# A Helical Minibinder Against an Acinetobacter DUF7668 Protein

The chosen site on this Acinetobacter DUF7668 domain-containing protein posed a mixed chemical problem. Aromatic and aliphatic side chains lay exposed on its strands beside charges of both signs, so a binder had to cover nonpolar surface without stranding polar groups. All structures and binding effects described here were computed, and none was measured.

Target sequence: MNDNLKSLYDEGPQAIPSIWRNTIFEIVEACKNYDIGSYNQIKGIVSIDTDNFEEIISDINTYGEFLISLPDQTWESSQCIWKGDSCWHVFIDLFTISEGKSDLILFLTVEIDKNNSFSFNVNNFYVP

Starting 73-residue binder: GKTKEELKKEFYDLYYKFKEYAKKNGVASIELYNKVIDLKDYVAENADDFTDDEMELNGISLEYYVYKFVRAQ

Co-folded model of the target and the binder:
């Protein structure tokens, strides 16, 4: 590993912790089904209003393929990275009917509060 | 010098080269990565029509590709 890349990865990518996996599955299900009600009831979710949820749905629709429920395969390749300040960047590989593993990913942040509770904030569905 | 539009175009052209190299070779080019980072920082400082959201997302995309193609799996 060369020095420039090593410094960028001092803490490095890690597998998605098992304790987040059900929550992330539920996030993708709610977004796949266009269901803001289910989304806002997910434990630990940062609540979203109608306008912001429509932006998420618009990003998925712009990609133009149909998401499927997250298969166990996603946990083999999806990664999280500790960023400091009580925050992880989380990259979830998504799957679609026509593609299997997609170029579309979910980027979300996970934060831990003073009570050691995790919160999940969906940032983007997009092709990086 | 270059216009803000020319700088943004240079950034996205260079980012595209970095991305295509990683996809084609299965490994990220350190040389291209460093060039992209330097240009991103310069554009961020000198092209005030980049939105904060756009600049953040470009950084996240670079992060994604570096992690995906340097630490395979």
């Amino acid at each position: 590993m060369n020095d420039n890349l090593k410094s960028l990865y001092d803490e490095g990518p890690q597998a998605i912790p098992s304790i987040w996996r059900n929550t992330i599955f539920e996030i993708v299900e709610a977004c796949k089904n266009y269901d803001i009600g289910s989304y806002n009831q997910i434990k630990g979710i940062v609540s979203i209003d109608t306008d912001n949820f429509e932006e998420i749905i618009s990003d998925i629709n712009t990609y133009g393929e149909f998401l499927i429920s997250l298969p166990d395969q996603t946990w083999e390749s999806s990664q999280c990275i500790w960023k400091g300040d009580s925050c992880w960047h989380v990259f979830i590989d998504l799957f679609t009917i026509s593609e299997g593993k997609s170029d579309l990913i979910l980027f979300l942040t996970v934060e831990i509060d003073k009570n050691n509770s995790f919160s999940f904030n969906v940032n983007n569905f997009y092709v990086p | 010098g270059k216009t803000k539009e020319e700088l943004k175009k240079e950034f996205y052209d260079l980012y595209y080269k970095f991305k295509e190299y990683a996809k084609k070779n299965g490994v990220a080019s350190i040389e291209l990565y460093n060039k992209v980072i330097d240009l991103k920082d310069y554009v961020a400082e000198n092209a005030d029509d980049f939105t904060d959201d756009e600049m953040e997302l470009n950084g996240i995309s670079l992060e994604y590709y570096v992690y995906k193609f340097v630490r395979a799996q």

The binder engaged the site mainly through helix 3. Each mutant was made from, and compared with, the best design so far, called the working design.

## Helix 1 and the edge of the site

The Leu7→Ser mutant had a higher predicted affinity than the starting binder and became the working design. Neither residue at this helix 1 position held a target contact, suggesting an indirect effect. Elsewhere, binder Val70 settled against target Pro13, Arg71 hydrogen-bonded to the backbone of target Glu76, and Lys19 traded its hydrogen bond to target Pro128 for packing.

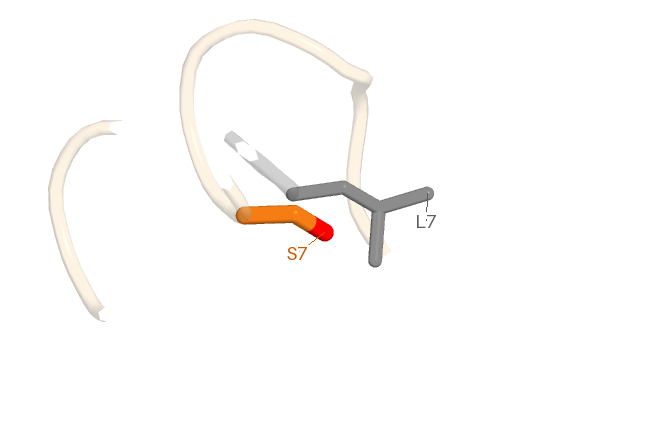
Leu7→Ser, with the old side chain gray and the new one orange; target residues, blue in the close-ups, are too distant to appear here. In every panel, a dashed line is a polar contact in that particular model; a bond that most other predictions lack is treated as absent in the text.

Relative to the working design, Lys19→Leu/Lys24→Glu weakened the modelled association and was dropped. Lys19 had rested on target Pro128, which leucine only grazed, while position 24 made no lasting contact either way. The lost packing may have mattered, but the swaps were not separated.

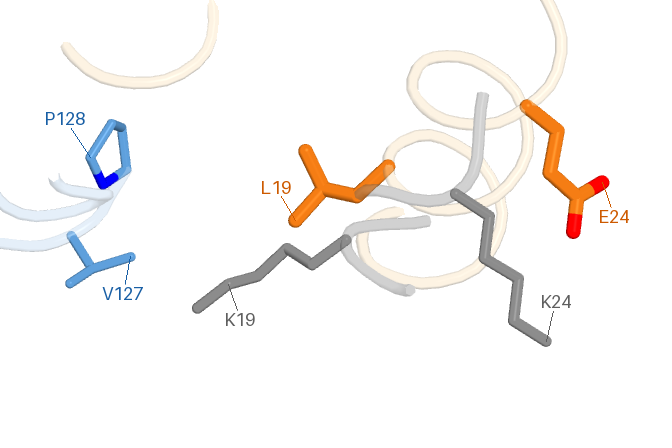
Lys19→Leu/Lys24→Glu, with target Val127 and Pro128.

Under Tyr21→Phe/Ala22→Val/Lys24→Glu, predicted affinity went up, and all three swaps were kept. None of these helix 1 positions touched the target steadily before or after, although binder Lys19 regained its hydrogen bond to the Pro128 backbone. No single swap could be credited.

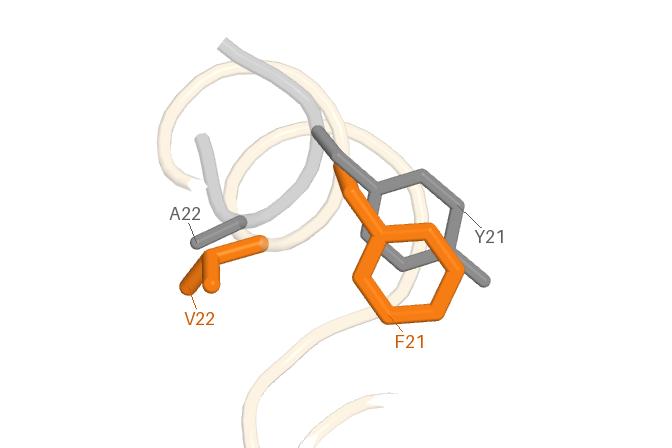
Tyr21→Phe/Ala22→Val, with no target residue near enough to draw.

## Helix 3 and its flanking contacts

What Lys68→Tyr produced in the model was much weaker binding. This helix 3 lysine had formed a salt bridge with target Asp93 and a hydrogen bond to the Ser77 backbone, whereas tyrosine merely brushed Gln79 and Lys101. Those polar bonds apparently outweighed any repulsion from the target's nearby Lys101.

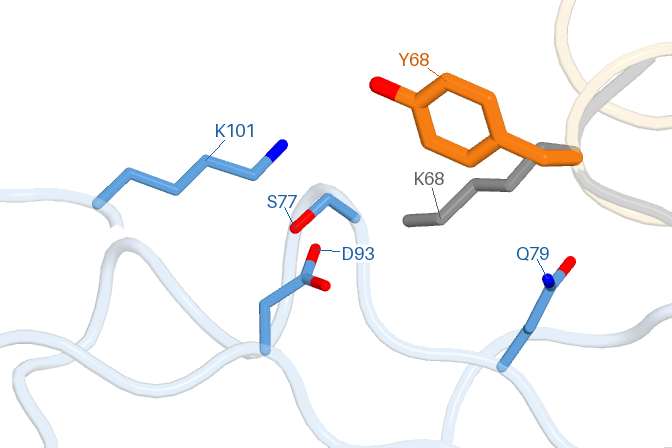
Lys68→Tyr, with target Ser77, Gln79, Asp93 and Lys101.

Ile60→Tyr/Glu63→Gln/Tyr64→Ser greatly weakened predicted binding and left no reliable pose. Ile60 had packed against target Phe91 and Phe107, Glu63 had bonded to Lys83 and His89, and Tyr64 had covered Phe91, Ile105 and Pro128. The mutant enlarged one side chain, neutralized another and stripped a ring from the third, and any of these could have been responsible.

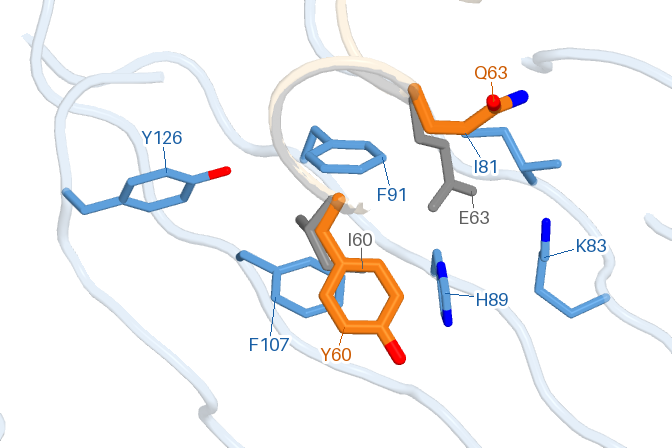
Ile60→Tyr/Glu63→Gln laid onto the earlier pose, with target Lys83, His89, Phe91 and Phe107.

The Tyr15→Phe mutant's computed affinity was lower than the working design's. Without its hydroxyl, this helix 1 ring scarcely reached target Pro128, and binder Lys19 also stopped packing there. The hydroxyl may have helped seat both side chains.

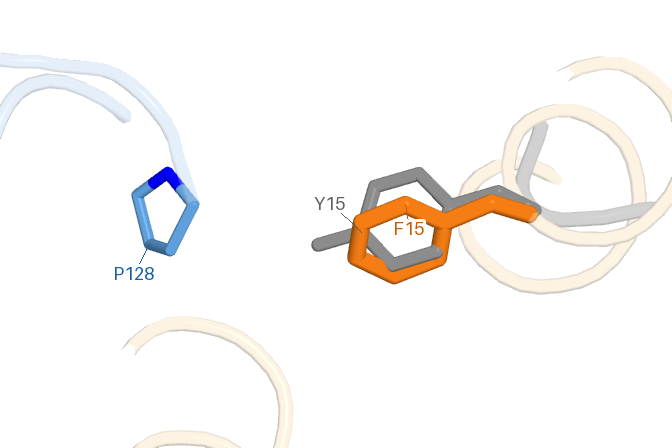
Tyr15→Phe, with target Pro128.

Tyr15→Leu/Ile60→Lys/Glu63→Gln sharply weakened the predicted association, and the binder could not be placed with confidence. The swaps removed a ring from target Pro128, put a charge where isoleucine had met Phe91 and Phe107, and neutralized the partner of Lys83. Each was a plausible liability.

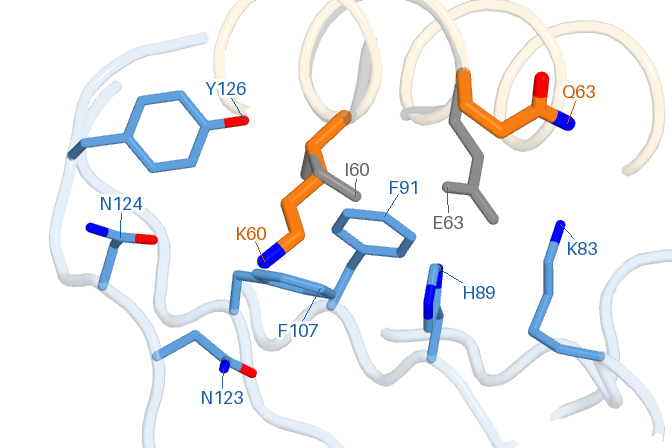
Ile60→Lys/Glu63→Gln laid onto the earlier pose, with target Lys83, His89, Phe91 and Phe107.

Under Ile60→Pro, modelled affinity fell steeply. Proline still packed against target Phe91 and Phe107, while binder Tyr67 gained target Gly12 and Arg71 lost Ala15. These modest changes hardly explained the drop. Proline lacks an amide hydrogen and may have strained helix 3.

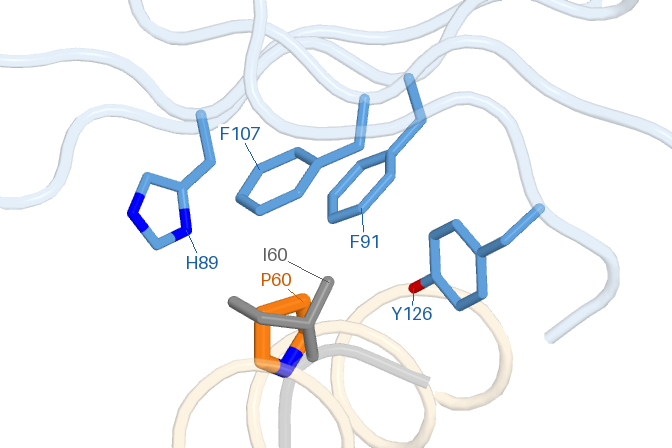
Ile60→Pro, with target His89, Phe91, Phe107 and Tyr126.

Tyr15→Trp/Glu63→Asp/Arg71→Val produced far weaker predicted binding. Tryptophan still lay on target Pro128, but the shorter aspartate lost hold of Lys83, His89 and Phe91. Valine packed on Pro13 and Gln79 yet could not replace arginine's hydrogen bonds to the Ser77 and Ser78 backbone. Polar contacts thus vanished at both helix 3 positions, and their costs could not be separated.

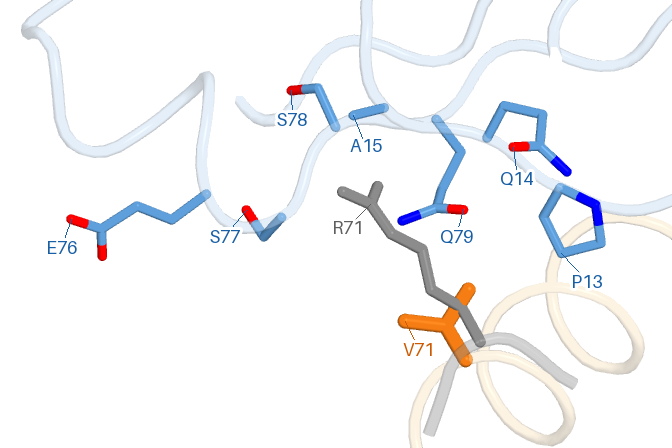
Arg71→Val, with target Pro13, Ala15, Ser77, Ser78 and Gln79.

## The surroundings of target Pro128

Lys19→Leu/Lys23→Glu greatly improved predicted binding, and this mutant became the working design. Neither new helix 1 residue contacted the target steadily. Lys19's contacts with target Pro128 disappeared, as did Tyr15's, while binder Tyr64 gained a hydrogen bond to target Asp93. A reseating of the binder may have helped. Since Lys19→Leu had earlier been part of a mutant that fared worse, its effect seemed to depend on the surrounding sequence, or the gain came from Glu23.

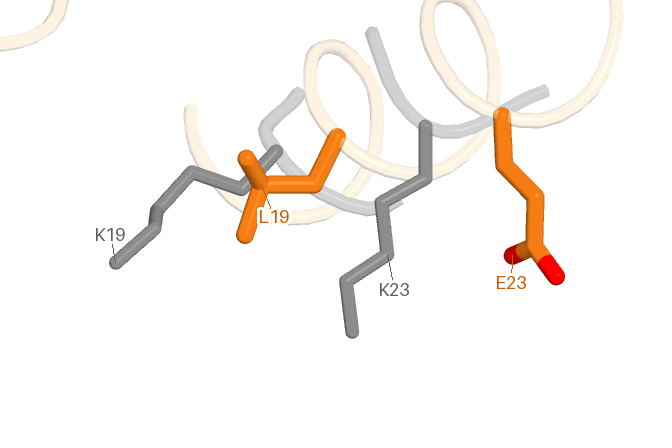
Lys19→Leu/Lys23→Glu, with the old binder laid onto the new pose and no target residue close enough to draw.

Compared with this working design, the Phe21→Ile/Tyr65→Arg mutant had a lower predicted affinity. Binder Phe21 by now rested against target Leu8 and Tyr9, a contact that isoleucine lost. Arginine kept Tyr65's hydrogen bond to the Pro128 backbone but not its packing. Either missing ring could have accounted for the decline.

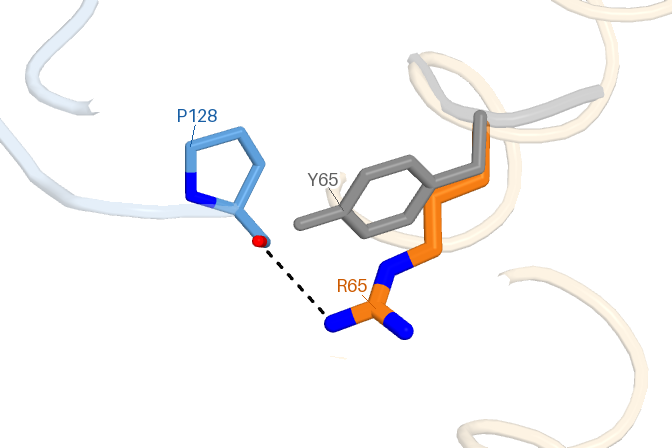
Tyr65→Arg, with target Pro128.

Tyr65→Phe left the modelled association essentially unaltered and was not adopted. Phenylalanine gave up the hydrogen bond but still packed on target Pro128, suggesting that the hydroxyl contributed little.

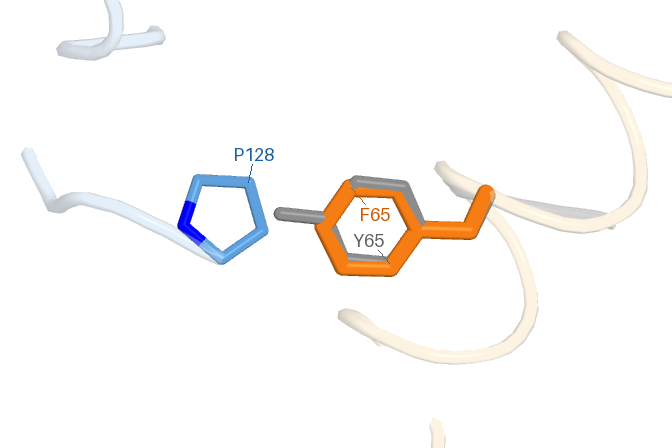
Tyr65→Phe, with target Pro128.

Under Tyr65→Ala, predicted affinity went far down, and no dependable pose emerged. A methyl group offered neither tyrosine's hydrogen bond nor its broad surface. Together with the phenylalanine result, this implied that the ring mattered most, consistent with the favorable packing of aromatic faces against proline.

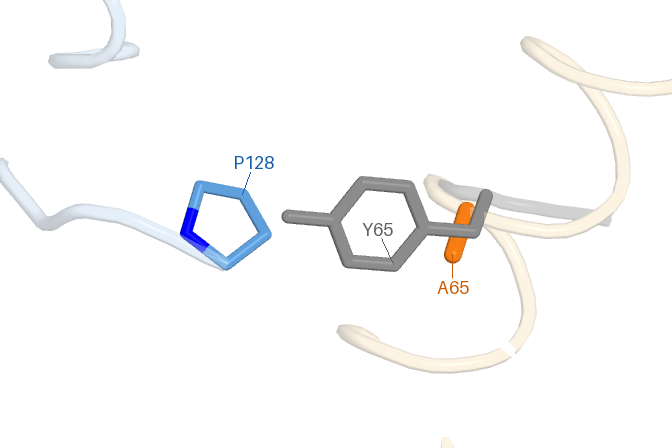
Tyr65→Ala, with target Pro128.

## The middle of helix 3

What Phe21→Tyr/Ile60→Val/Glu63→Asp produced was much weaker computed binding. Tyrosine lost the contact with target Leu8 and Tyr9, valine stayed on Phe91 and Phe107, and aspartate only just reached Lys83. Binder Ser61 also lost its backbone hydrogen bond to target Tyr126, and Tyr64 its bond to Asp93. Valine's own effect remained unknown.

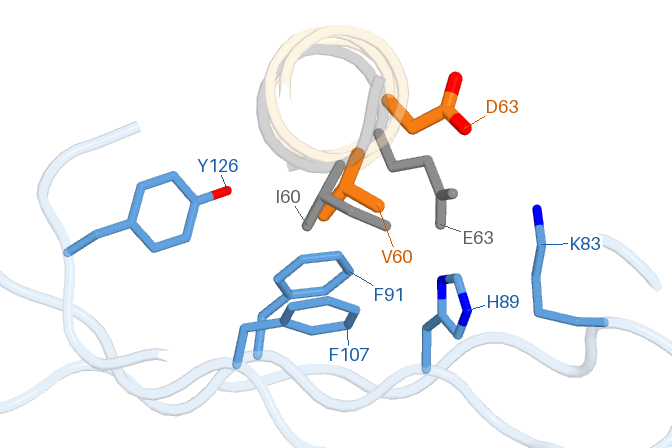
Ile60→Val/Glu63→Asp, with target Lys83, His89, Phe91 and Phe107.

Ser61→Tyr severely weakened predicted binding. Serine had hydrogen-bonded to target Tyr126 through both backbone and side chain while touching Pro128. Tyrosine only packed on Tyr126, and binder Leu57 lost its contact with that ring. The space was probably too tight for a bulky residue.

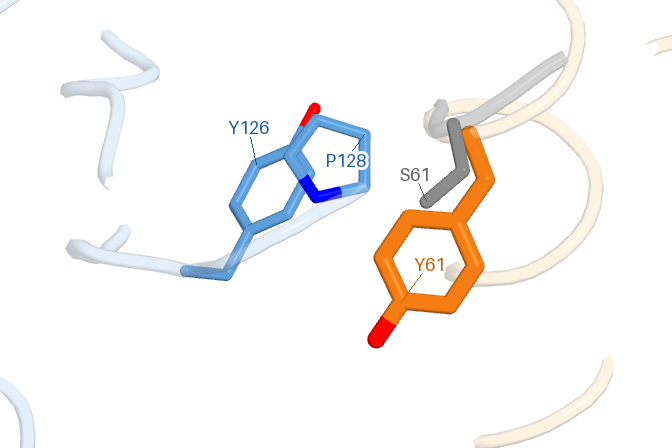
Ser61→Tyr, with target Tyr126 and Pro128.

The Lys17→Tyr/Leu57→Val/Glu63→Asn mutant had a far lower predicted affinity and no trustworthy pose. In helix 1, Lys17 had only skimmed target Ser7 and Leu8, whereas Leu57 had packed on Tyr126 and Glu63 had paired with Lys83. Shortening both helix 3 side chains and removing the charge seemed the likelier cause.

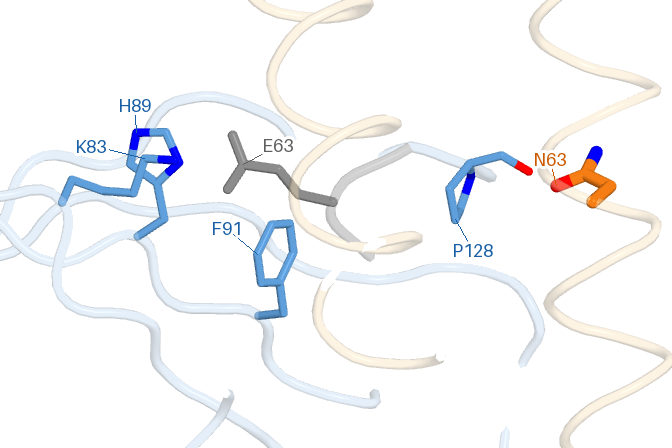
Glu63→Asn laid onto the earlier pose, with target Lys83, His89, Phe91 and Pro128.

Relative to the working design, Glu63→Asp alone greatly weakened the predicted association. The same charge, on a side chain one methylene shorter, no longer held target Lys83, His89 or Phe91. The pose shifted and binder Ser61 lost its backbone bond to Tyr126, and new contacts from Tyr15, Tyr67 and Arg71 did not compensate. Reach therefore appeared critical, and this swap may explain much of the decline in both earlier Asp63 mutants.

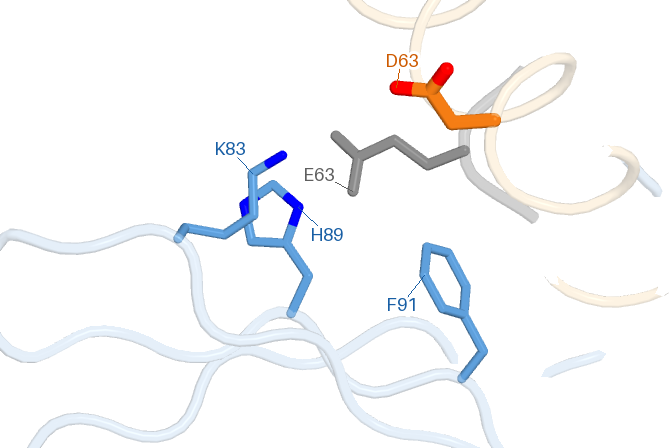
Glu63→Asp, with target Lys83, His89 and Phe91.

## The interface as a whole

The best design carried Leu7→Ser/Lys19→Leu/Tyr21→Phe/Ala22→Val/Lys23→Glu/Lys24→Glu, all in helix 1. It had a confidently modelled interface and was predicted to bind far better than the starting binder.

Final sequence: GKTKEESKKEFYDLYYKFLEFVEENGVASIELYNKVIDLKDYVAENADDFTDDEMELNGISLEYYVYKFVRAQ

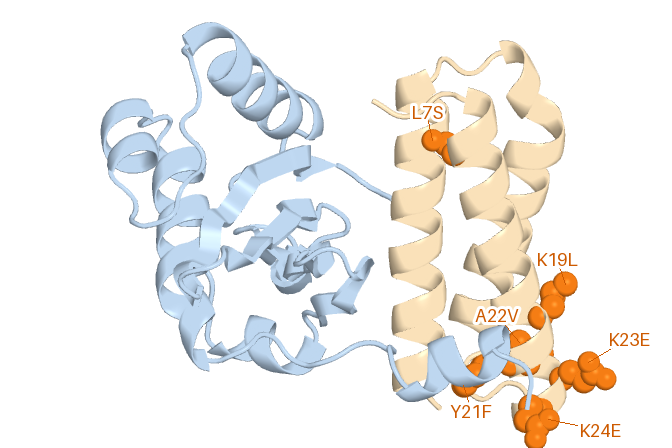
The final complex, with the target pale blue, the binder pale orange and the side chains that differ from the start as orange spheres.

The predictions favored keeping the binder's helix 3 face intact. That meant a nonpolar, helix-compatible residue at 60 against target Phe91 and Phe107, a small polar Ser61 beside Tyr126, and the full length of Glu63 to reach Lys83 and His89. They also favored an aromatic ring at 65 on Pro128 and a positive Lys68 paired with Asp93. Binder Leu57, Tyr64 and Arg71, changed only in combination, added packing or hydrogen bonds, while Tyr67 and Val70 covered target Pro13. In helix 1, Phe21 and Asn25 met the target helix around Tyr9.

The changes to avoid were proline at 60, bulk at 61, a shorter acid at 63, alanine at 65 and an uncharged ring at 68. Predicted gains came instead from helix 1, at positions with little direct contact.